# Minibinder variants against a GatB/YqeY domain-containing protein

The target was a GatB/YqeY domain-containing protein from Alphaproteobacteria.

Target sequence: MIRARLSQELKDAMKAKDQARLSTLRLINAAIKDRDIAARSEDNIEGVSDEEIRAIMAKMIKQRRDSAQAYDEAGRIELAEAERAEIEVIQSFLPKPLSEADVQKAIEAAIAETGASSIRDMGKIMGVLKAKYAGQMDFGKAGAQVKAALG

Starting binder sequence: GYEEAVRALERFQVSVLRRRAGEEAVELFLLFAEEHRQSPETLPRDLVLYFRYLLREYGLSSMTRGELVETLARAEELAARAREAYRREQ

This is the structural model for those sequences.
């Protein structure tokens, strides 16, 4: 359960006086709490599910990757590295990102599953990959790899 | 000092949130700040992280990428001043 693990890691970070990690964990907790409040208006007293929490975390990671890139492009290297450190904390709650080899296998399987034979099938392939591997691969990079596999 | 530096950070953040993200974001920010006031050693960092979260959730449609980068960099500068003040007062 993600909530139980988050609660334990907050306690551990407080004991260790790991201030940067504690702040990132507190942010994750606040984001979940905000969504739990919204869920109550739909009579969901237990709050958001683990699946919804993973989606929140995946969105947080994407936003931080975008910011890290913007900071790099602006020459703000220390800010970019801070974003990347936050990503590592958030990512630790999600399934491990696929290796390059596993991404290639996933692409080949998705092509086979959809029966895809041309670039016009790209949407079907990306739909399968996004449904199965949210948070585990870079879909921009994967799209280029799919094009190469089809072409 | 620390208190003055944190207040400057909070005033900047609230001003930006009110203009770019709206009153709901301001309310969430103030509740978060009050909830974390008891942890002065992490408060400046907590405020910056939550501020970034709120801008991304409520304010992105009103800000260019360049405006966002400069706004976040300014908040980090103010938070760094607060962290330095905290260390000196220890």

All structures and binding effects described here were computed, and none was measured.

## Arg52→Glu

In the binder's third helix, Arg52 lay against target Glu83 and formed salt bridges with both Glu83 and Glu86. With glutamate there, the variant was predicted to bind worse and was set aside. It had no reliably modelled pose, but the charge reversal probably turned two attractions into repulsions.

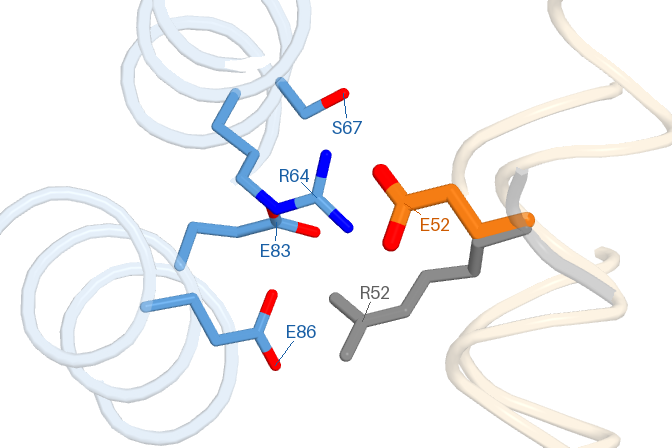
Arg52→Glu laid onto the parent's pose near target Arg64, Ser67, Glu83 and Glu86, with the old side chain gray, the new one orange and target residues blue. Here and below, any dashes link polar atoms that lie close in one sampled model; the text goes by what most predictions agree on, which may be fewer bonds.

## Phe32→Trp

Phe32, in the binder's second helix, rested on target Ala30. Tryptophan made predicted binding worse, so the parent sequence stayed as it was. The variant could not be placed with confidence. Alanine lets a neighboring ring come close to the target helix, which may have left little room for the larger indole.

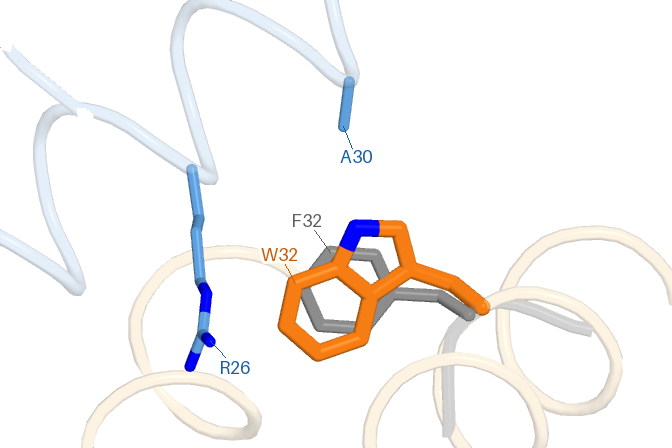
Phe32→Trp superimposed on the parent's pose, beside target Arg26 and Ala30.

## Arg45→Pro

Binder Arg45 reached from the third helix to target Ala20 and Ser23. The proline variant was predicted to bind worse and was dropped. Its pose was uncertain, but proline lacks both arginine's reach and a backbone amide hydrogen, so it may have lost those contacts and disturbed the helix.

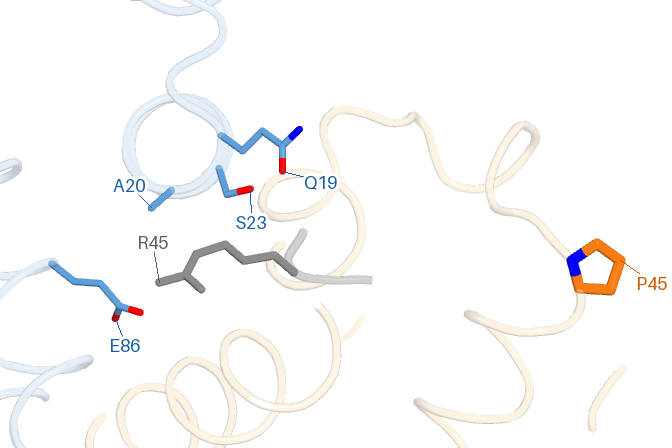
Arg45→Pro laid onto the parent's pose, with target Gln19, Ala20, Ser23 and Glu86.

## Leu31→Arg

Leu31, in the binder's second helix, had no consistent contact with the target. With arginine in its place, the variant was predicted to bind better and became the parent sequence. Arg31 only grazed target Ile37, too little to explain the gain. A charged side chain may have suited the edge of the interface better than a hydrophobic one.

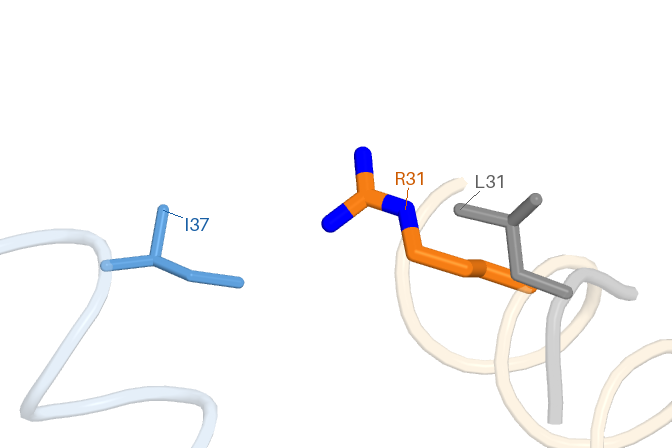
Leu31→Arg beside target Ile37.

## Arg45→Tyr + Tyr50→Ile

Both mutations fell in the binder's third helix, where Arg45 contacted target Ala20 and Ser23, and Tyr50 covered target Ala30 while hydrogen-bonding to Asp34. Predicted binding was much worse, and neither mutation was kept. No dependable pose emerged. Isoleucine cannot supply tyrosine's hydrogen bond, and a rigid ring may have fitted poorly at position 45, but the two effects were not separated.

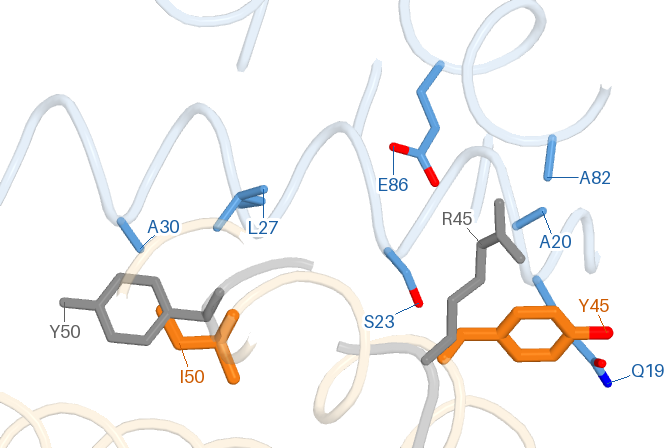
Arg45→Tyr + Tyr50→Ile among target residues including Ala20, Ser23, Leu27 and Ala30.

## Phe32→Tyr + Ser39→Asp

Binder Phe32 sat against target Ala30, while Ser39, in the loop after the binder's second helix, hydrogen-bonded to target Arg26. This variant was predicted to bind better, and both mutations were carried forward. Tyr32 kept the Ala30 contact, and Asp39 formed a salt bridge with Arg26. Giving that arginine a charged partner is a plausible reason, although neither mutation was tried alone.

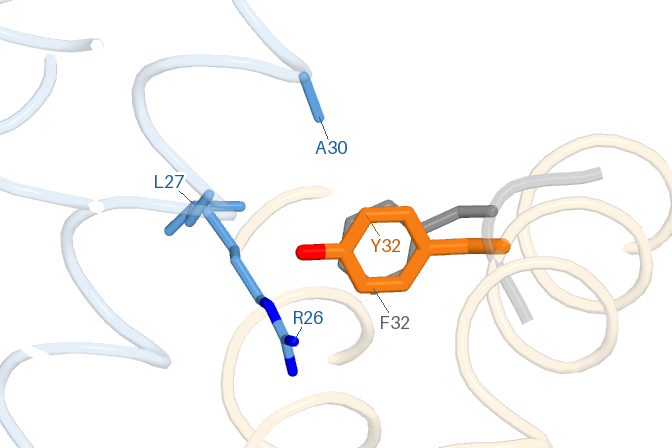
Phe32→Tyr with target Arg26, Leu27 and Ala30.

## Arg31→Ile + Asp39→Ile

In the new parent sequence, Arg31 made no lasting target contact, and Asp39 paired with target Arg26. The double isoleucine variant was predicted to bind much worse and was discarded. It gave no trustworthy pose. Losing the salt bridge probably hurt, but position 31 may have contributed too, since arginine had already outperformed a hydrophobic residue there.

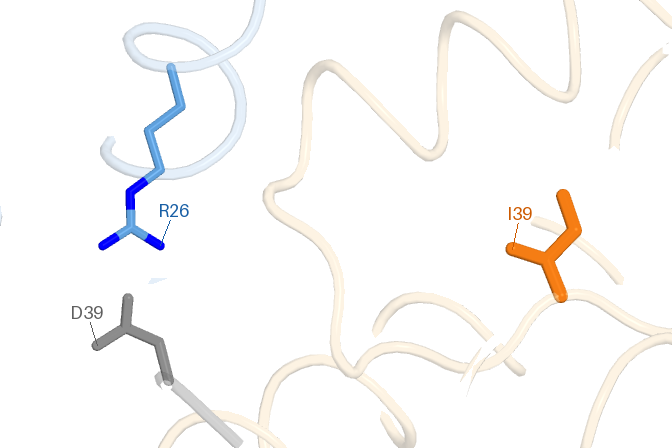
Asp39→Ile superimposed on the parent's pose, next to target Arg26.

## Tyr32→Thr

The ring of binder Tyr32 lay over target Ala30. Threonine left predicted binding much worse, so tyrosine stayed. Thr32 had no steady hold on the target, and a new salt bridge from binder Arg31 to target Asp34 did not compensate. The short, branched side chain apparently could not reach the surface that the ring had covered.

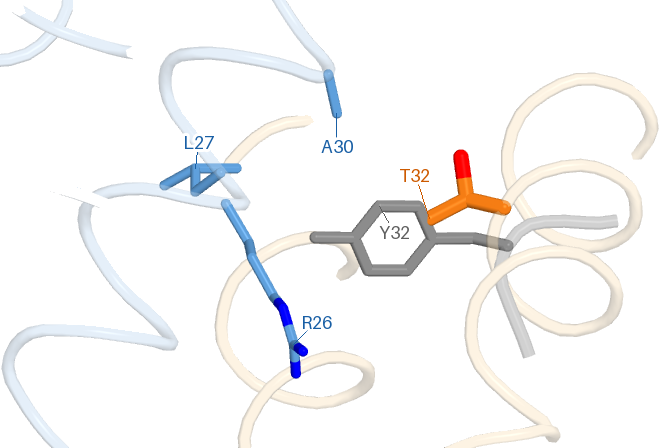
Tyr32→Thr opposite target Arg26, Leu27 and Ala30.

## Arg45→Glu + Leu49→Glu

One helical turn apart on the binder, Arg45 and Leu49 both touched target Ser23, and Arg45 also met target Ala20. With two glutamates, the variant was predicted to bind much worse and was not retained. Its placement was unreliable. The added negative charges may have been costly to bury, or may have repelled each other and target Glu86.

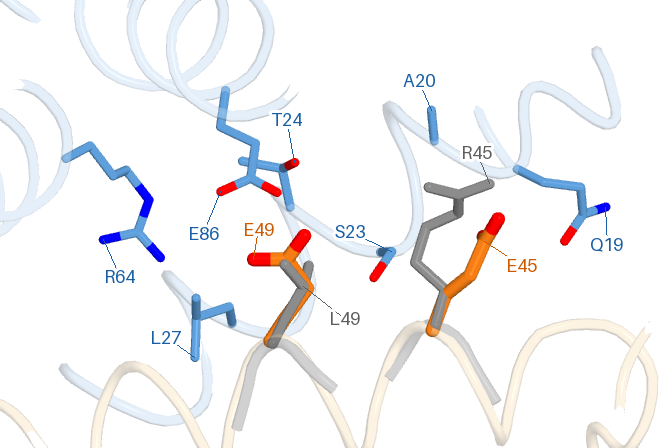
Arg45→Glu + Leu49→Glu among target residues including Ala20, Ser23, Arg64 and Glu86.

## Leu49→Glu

This variant replaced only binder Leu49, which leaned on target Ser23, and left Arg45 intact. Predicted binding was again much worse, and leucine was kept. Although no clear pose resulted, this mutation was enough by itself to cause a large loss, suggesting that the site favored a nonpolar side chain. The separate cost of Arg45→Glu remained unknown.

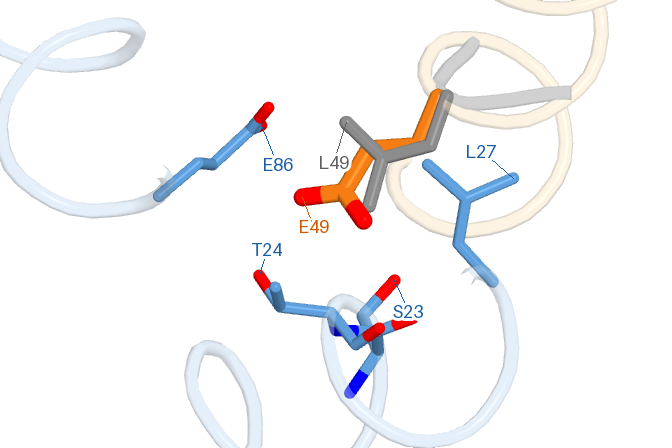
Leu49→Glu with target Ser23, Thr24, Leu27 and Glu86.

## Glu57→Ile

Glu57, in the binder's third helix, formed a salt bridge with target Lys59. The isoleucine variant was predicted to bind about as well, and the parent sequence stood. Ile57 made no persistent target contact, while hydrogen bonds appeared from binder Tyr53 to target Asp34 and from binder Arg65 to the backbone of target Asp66. Either the bridge was worth little or these bonds offset its loss.

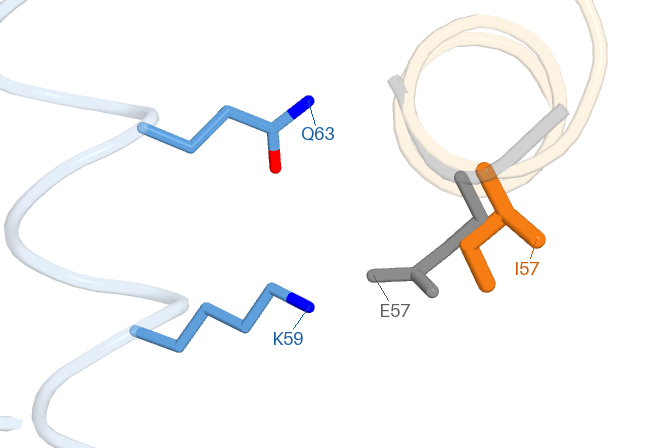
Glu57→Ile near target Lys59 and Gln63.

## Tyr32→Trp

Binder Tyr32, the ring on target Ala30, was exchanged for tryptophan. The variant was predicted to bind much worse and was rejected. Trp32 touched both Arg26 and Ala30 of the target, and binder Tyr53 gained a hydrogen bond to target Asp34, but binder Val69 lost contact with target Ala70. The bulkier ring may have shifted the binder's seating, consistent with the earlier tryptophan result.

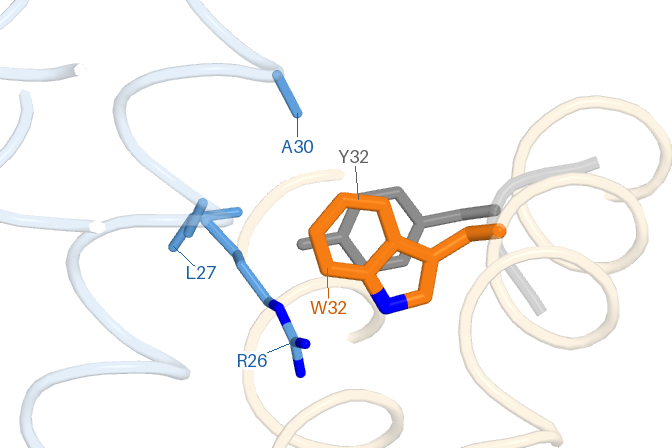
Tyr32→Trp beside target Arg26, Leu27 and Ala30.

## Thr42→Gln + Glu76→Phe

Thr42, at the start of the binder's third helix, touched target Gln19 and hydrogen-bonded to Arg26. Glu76, in its fourth helix, lay against target Leu79. Together the mutations made predicted binding much worse, and both were dropped. The pose was unresolved. Glutamine may have been too long to reproduce threonine's hydrogen bond, though the phenylalanine could also have been responsible.

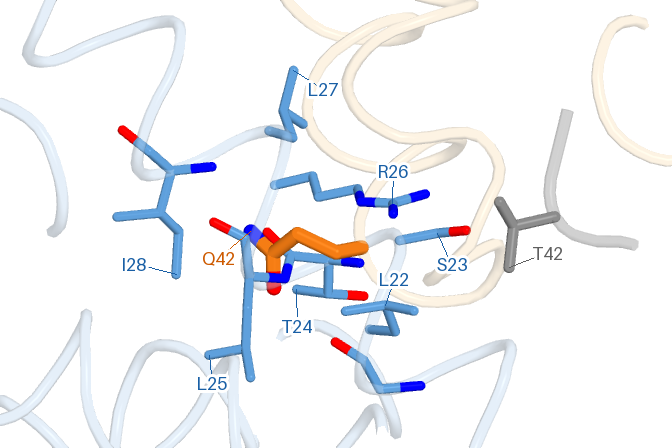
Thr42→Gln laid onto the parent's pose, along target residues Arg21 through Ile28.

## Arg52→Tyr

Binder Arg52 still bridged to target Glu83 and Glu86, but it also sat near the positive charge of target Arg64. Predicted binding was essentially unchanged with tyrosine, which was not adopted. Tyr52 lay against target Arg64 and Ser67 and hydrogen-bonded to Ser67 and the Gln63 backbone, while binder Leu49 gained contact with target Glu86. These contacts and the relief of repulsion seemingly balanced the lost salt bridges.

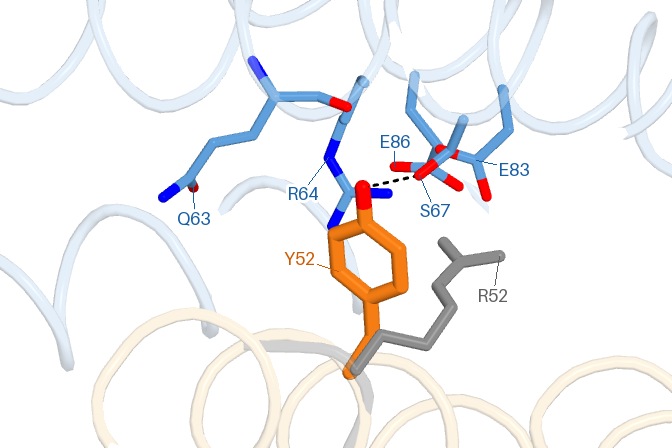
Arg52→Tyr surrounded by target Gln63, Arg64, Ser67, Glu83 and Glu86.

## Arg65→Lys

From the binder's fourth helix, Arg65 rested on target Ala70 and formed a salt bridge with Glu73. The lysine variant was predicted to bind much as its parent did, so arginine remained. Lys65 only brushed Ala70, and binder Tyr53 gained a hydrogen bond to target Asp34. The Glu73 bridge therefore appeared dispensable.

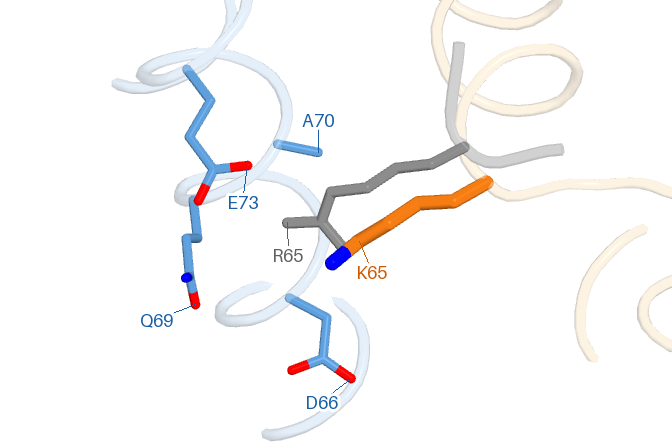
Arg65→Lys with target Asp66, Gln69, Ala70 and Glu73.

## Arg52→Glu with Arg31, Tyr32 and Asp39

Binder Arg52, paired with target Glu83 and Glu86 and close to target Arg64, was changed to glutamate in the current parent sequence. The variant was predicted to bind much better and became the new parent. Glu52 lay against target Arg64, formed a salt bridge with it and hydrogen-bonded to Ser67, although it remained near the like charge of Glu83. Binder Leu49 gained a backbone hydrogen bond to target Arg64 and contact with Glu86. Binder Arg56 met target Asp66, while binder Leu72 left target Tyr71.

Turning repulsion from Arg64 into attraction probably helped seat the third helix. Yet the same mutation had been unfavorable in the starting sequence, so its value evidently depended on one or more of the changes at binder positions 31, 32 and 39. The contacts did not show how.

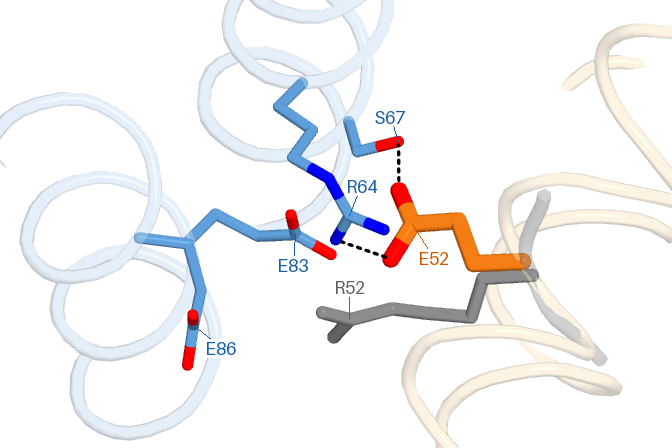
Arg52→Glu among target Arg64, Ser67, Glu83 and Glu86.

## His36→Gln

His36, in the binder's second helix, lay alongside target Arg26. Glutamine made no appreciable difference to predicted binding, and histidine was retained. Gln36 made only glancing contact with Arg26. The packing may have mattered little because binder Asp39, Thr42 and Asp46 also engaged that arginine.

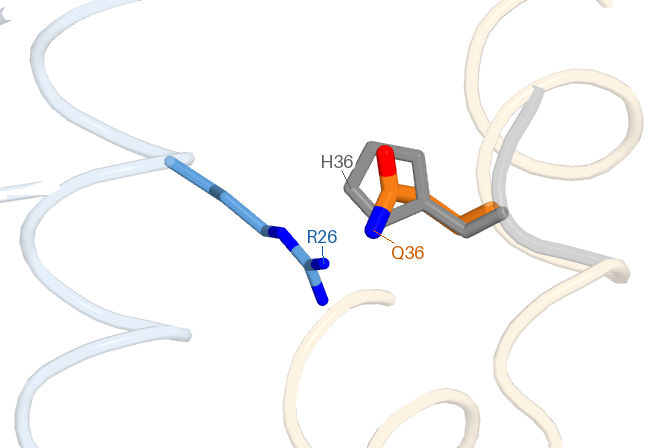
His36→Gln next to target Arg26.

## Glu52→Arg + Arg56→Leu

Binder Glu52 bonded to target Arg64 and Ser67. One turn along, Arg56 lay against target Gln63 and Asp66, with a salt bridge to Asp66 and hydrogen bonds to Ser67 and the Gln63 backbone. The double variant was predicted to bind much worse, leaving the parent sequence unchanged.

Arg52 paired with target Glu83 but again approached Arg64, and Leu56 kept only the packing against target Gln63. Binder Leu49 lost its contacts with target Arg64 and Glu86, and binder Arg65 lost a salt bridge to target Asp66. Both mutations probably weakened this polar network, in unknown proportions.

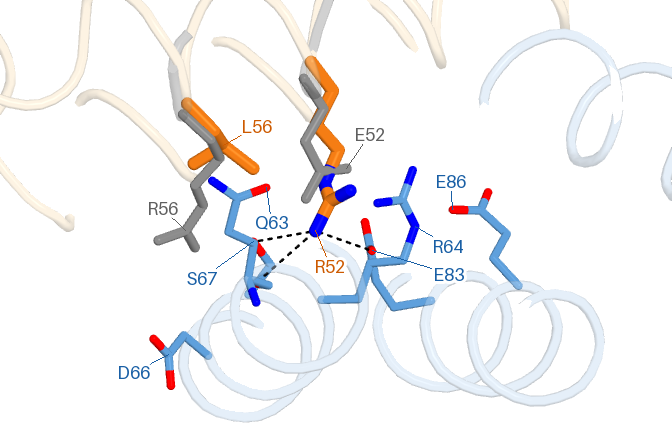
Glu52→Arg + Arg56→Leu with target Gln63, Arg64, Asp66, Ser67, Glu83 and Glu86.

## Leu31→Arg + Phe32→Tyr + Ser39→Asp + Arg52→Glu

The best design carried these four mutations. It was predicted to bind much better than the starting sequence, and its interface was modelled with confidence.

Final binder sequence: GYEEAVRALERFQVSVLRRRAGEEAVELFLRYAEEHRQDPETLPRDLVLYFEYLLREYGLSSMTRGELVETLARAEELAARAREAYRREQ

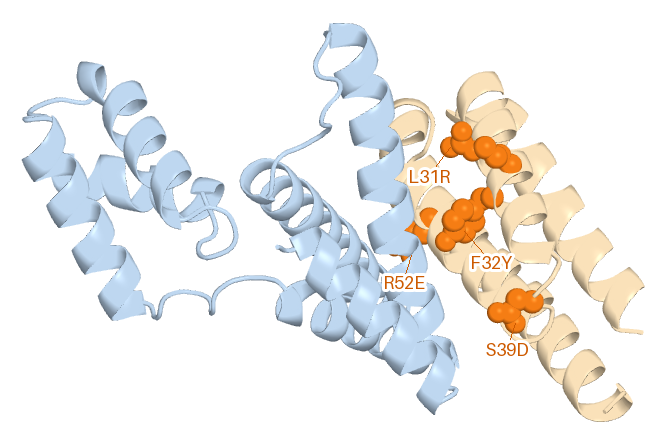
The whole final complex, with the target pale blue, the binder pale orange and the side chains that differ from the start shown as orange spheres.

The predictions favored a binder whose third helix carried most of the interface, with nonpolar and aromatic packing between two polar patches. In the middle, binder Leu49 met target Ser23 and Glu86, Tyr53 covered target Leu27 and Ala31, and Tyr32 and Tyr50 shared target Ala30, with Tyr50 also bonding to target Asp34. Position 32 did best with a single aromatic ring.

At one patch, target Arg26 was met by the binder's acidic Asp39 and Asp46 and small, polar Thr42. At the other, the favored arrangement paired binder Glu52 with target Arg64 and binder Arg56 with target Asp66, though Glu52 helped only in the sequence carrying Arg31, Tyr32 and Asp39. Binder positions 36, 57 and 65 each tolerated the one substitution tried.

The predictions argued against tryptophan or threonine at binder position 32, proline at 45 and glutamate at 49. Less directly, through paired mutations, they also favored keeping Arg31, Asp39, Thr42, Tyr50, Arg56 and Glu76.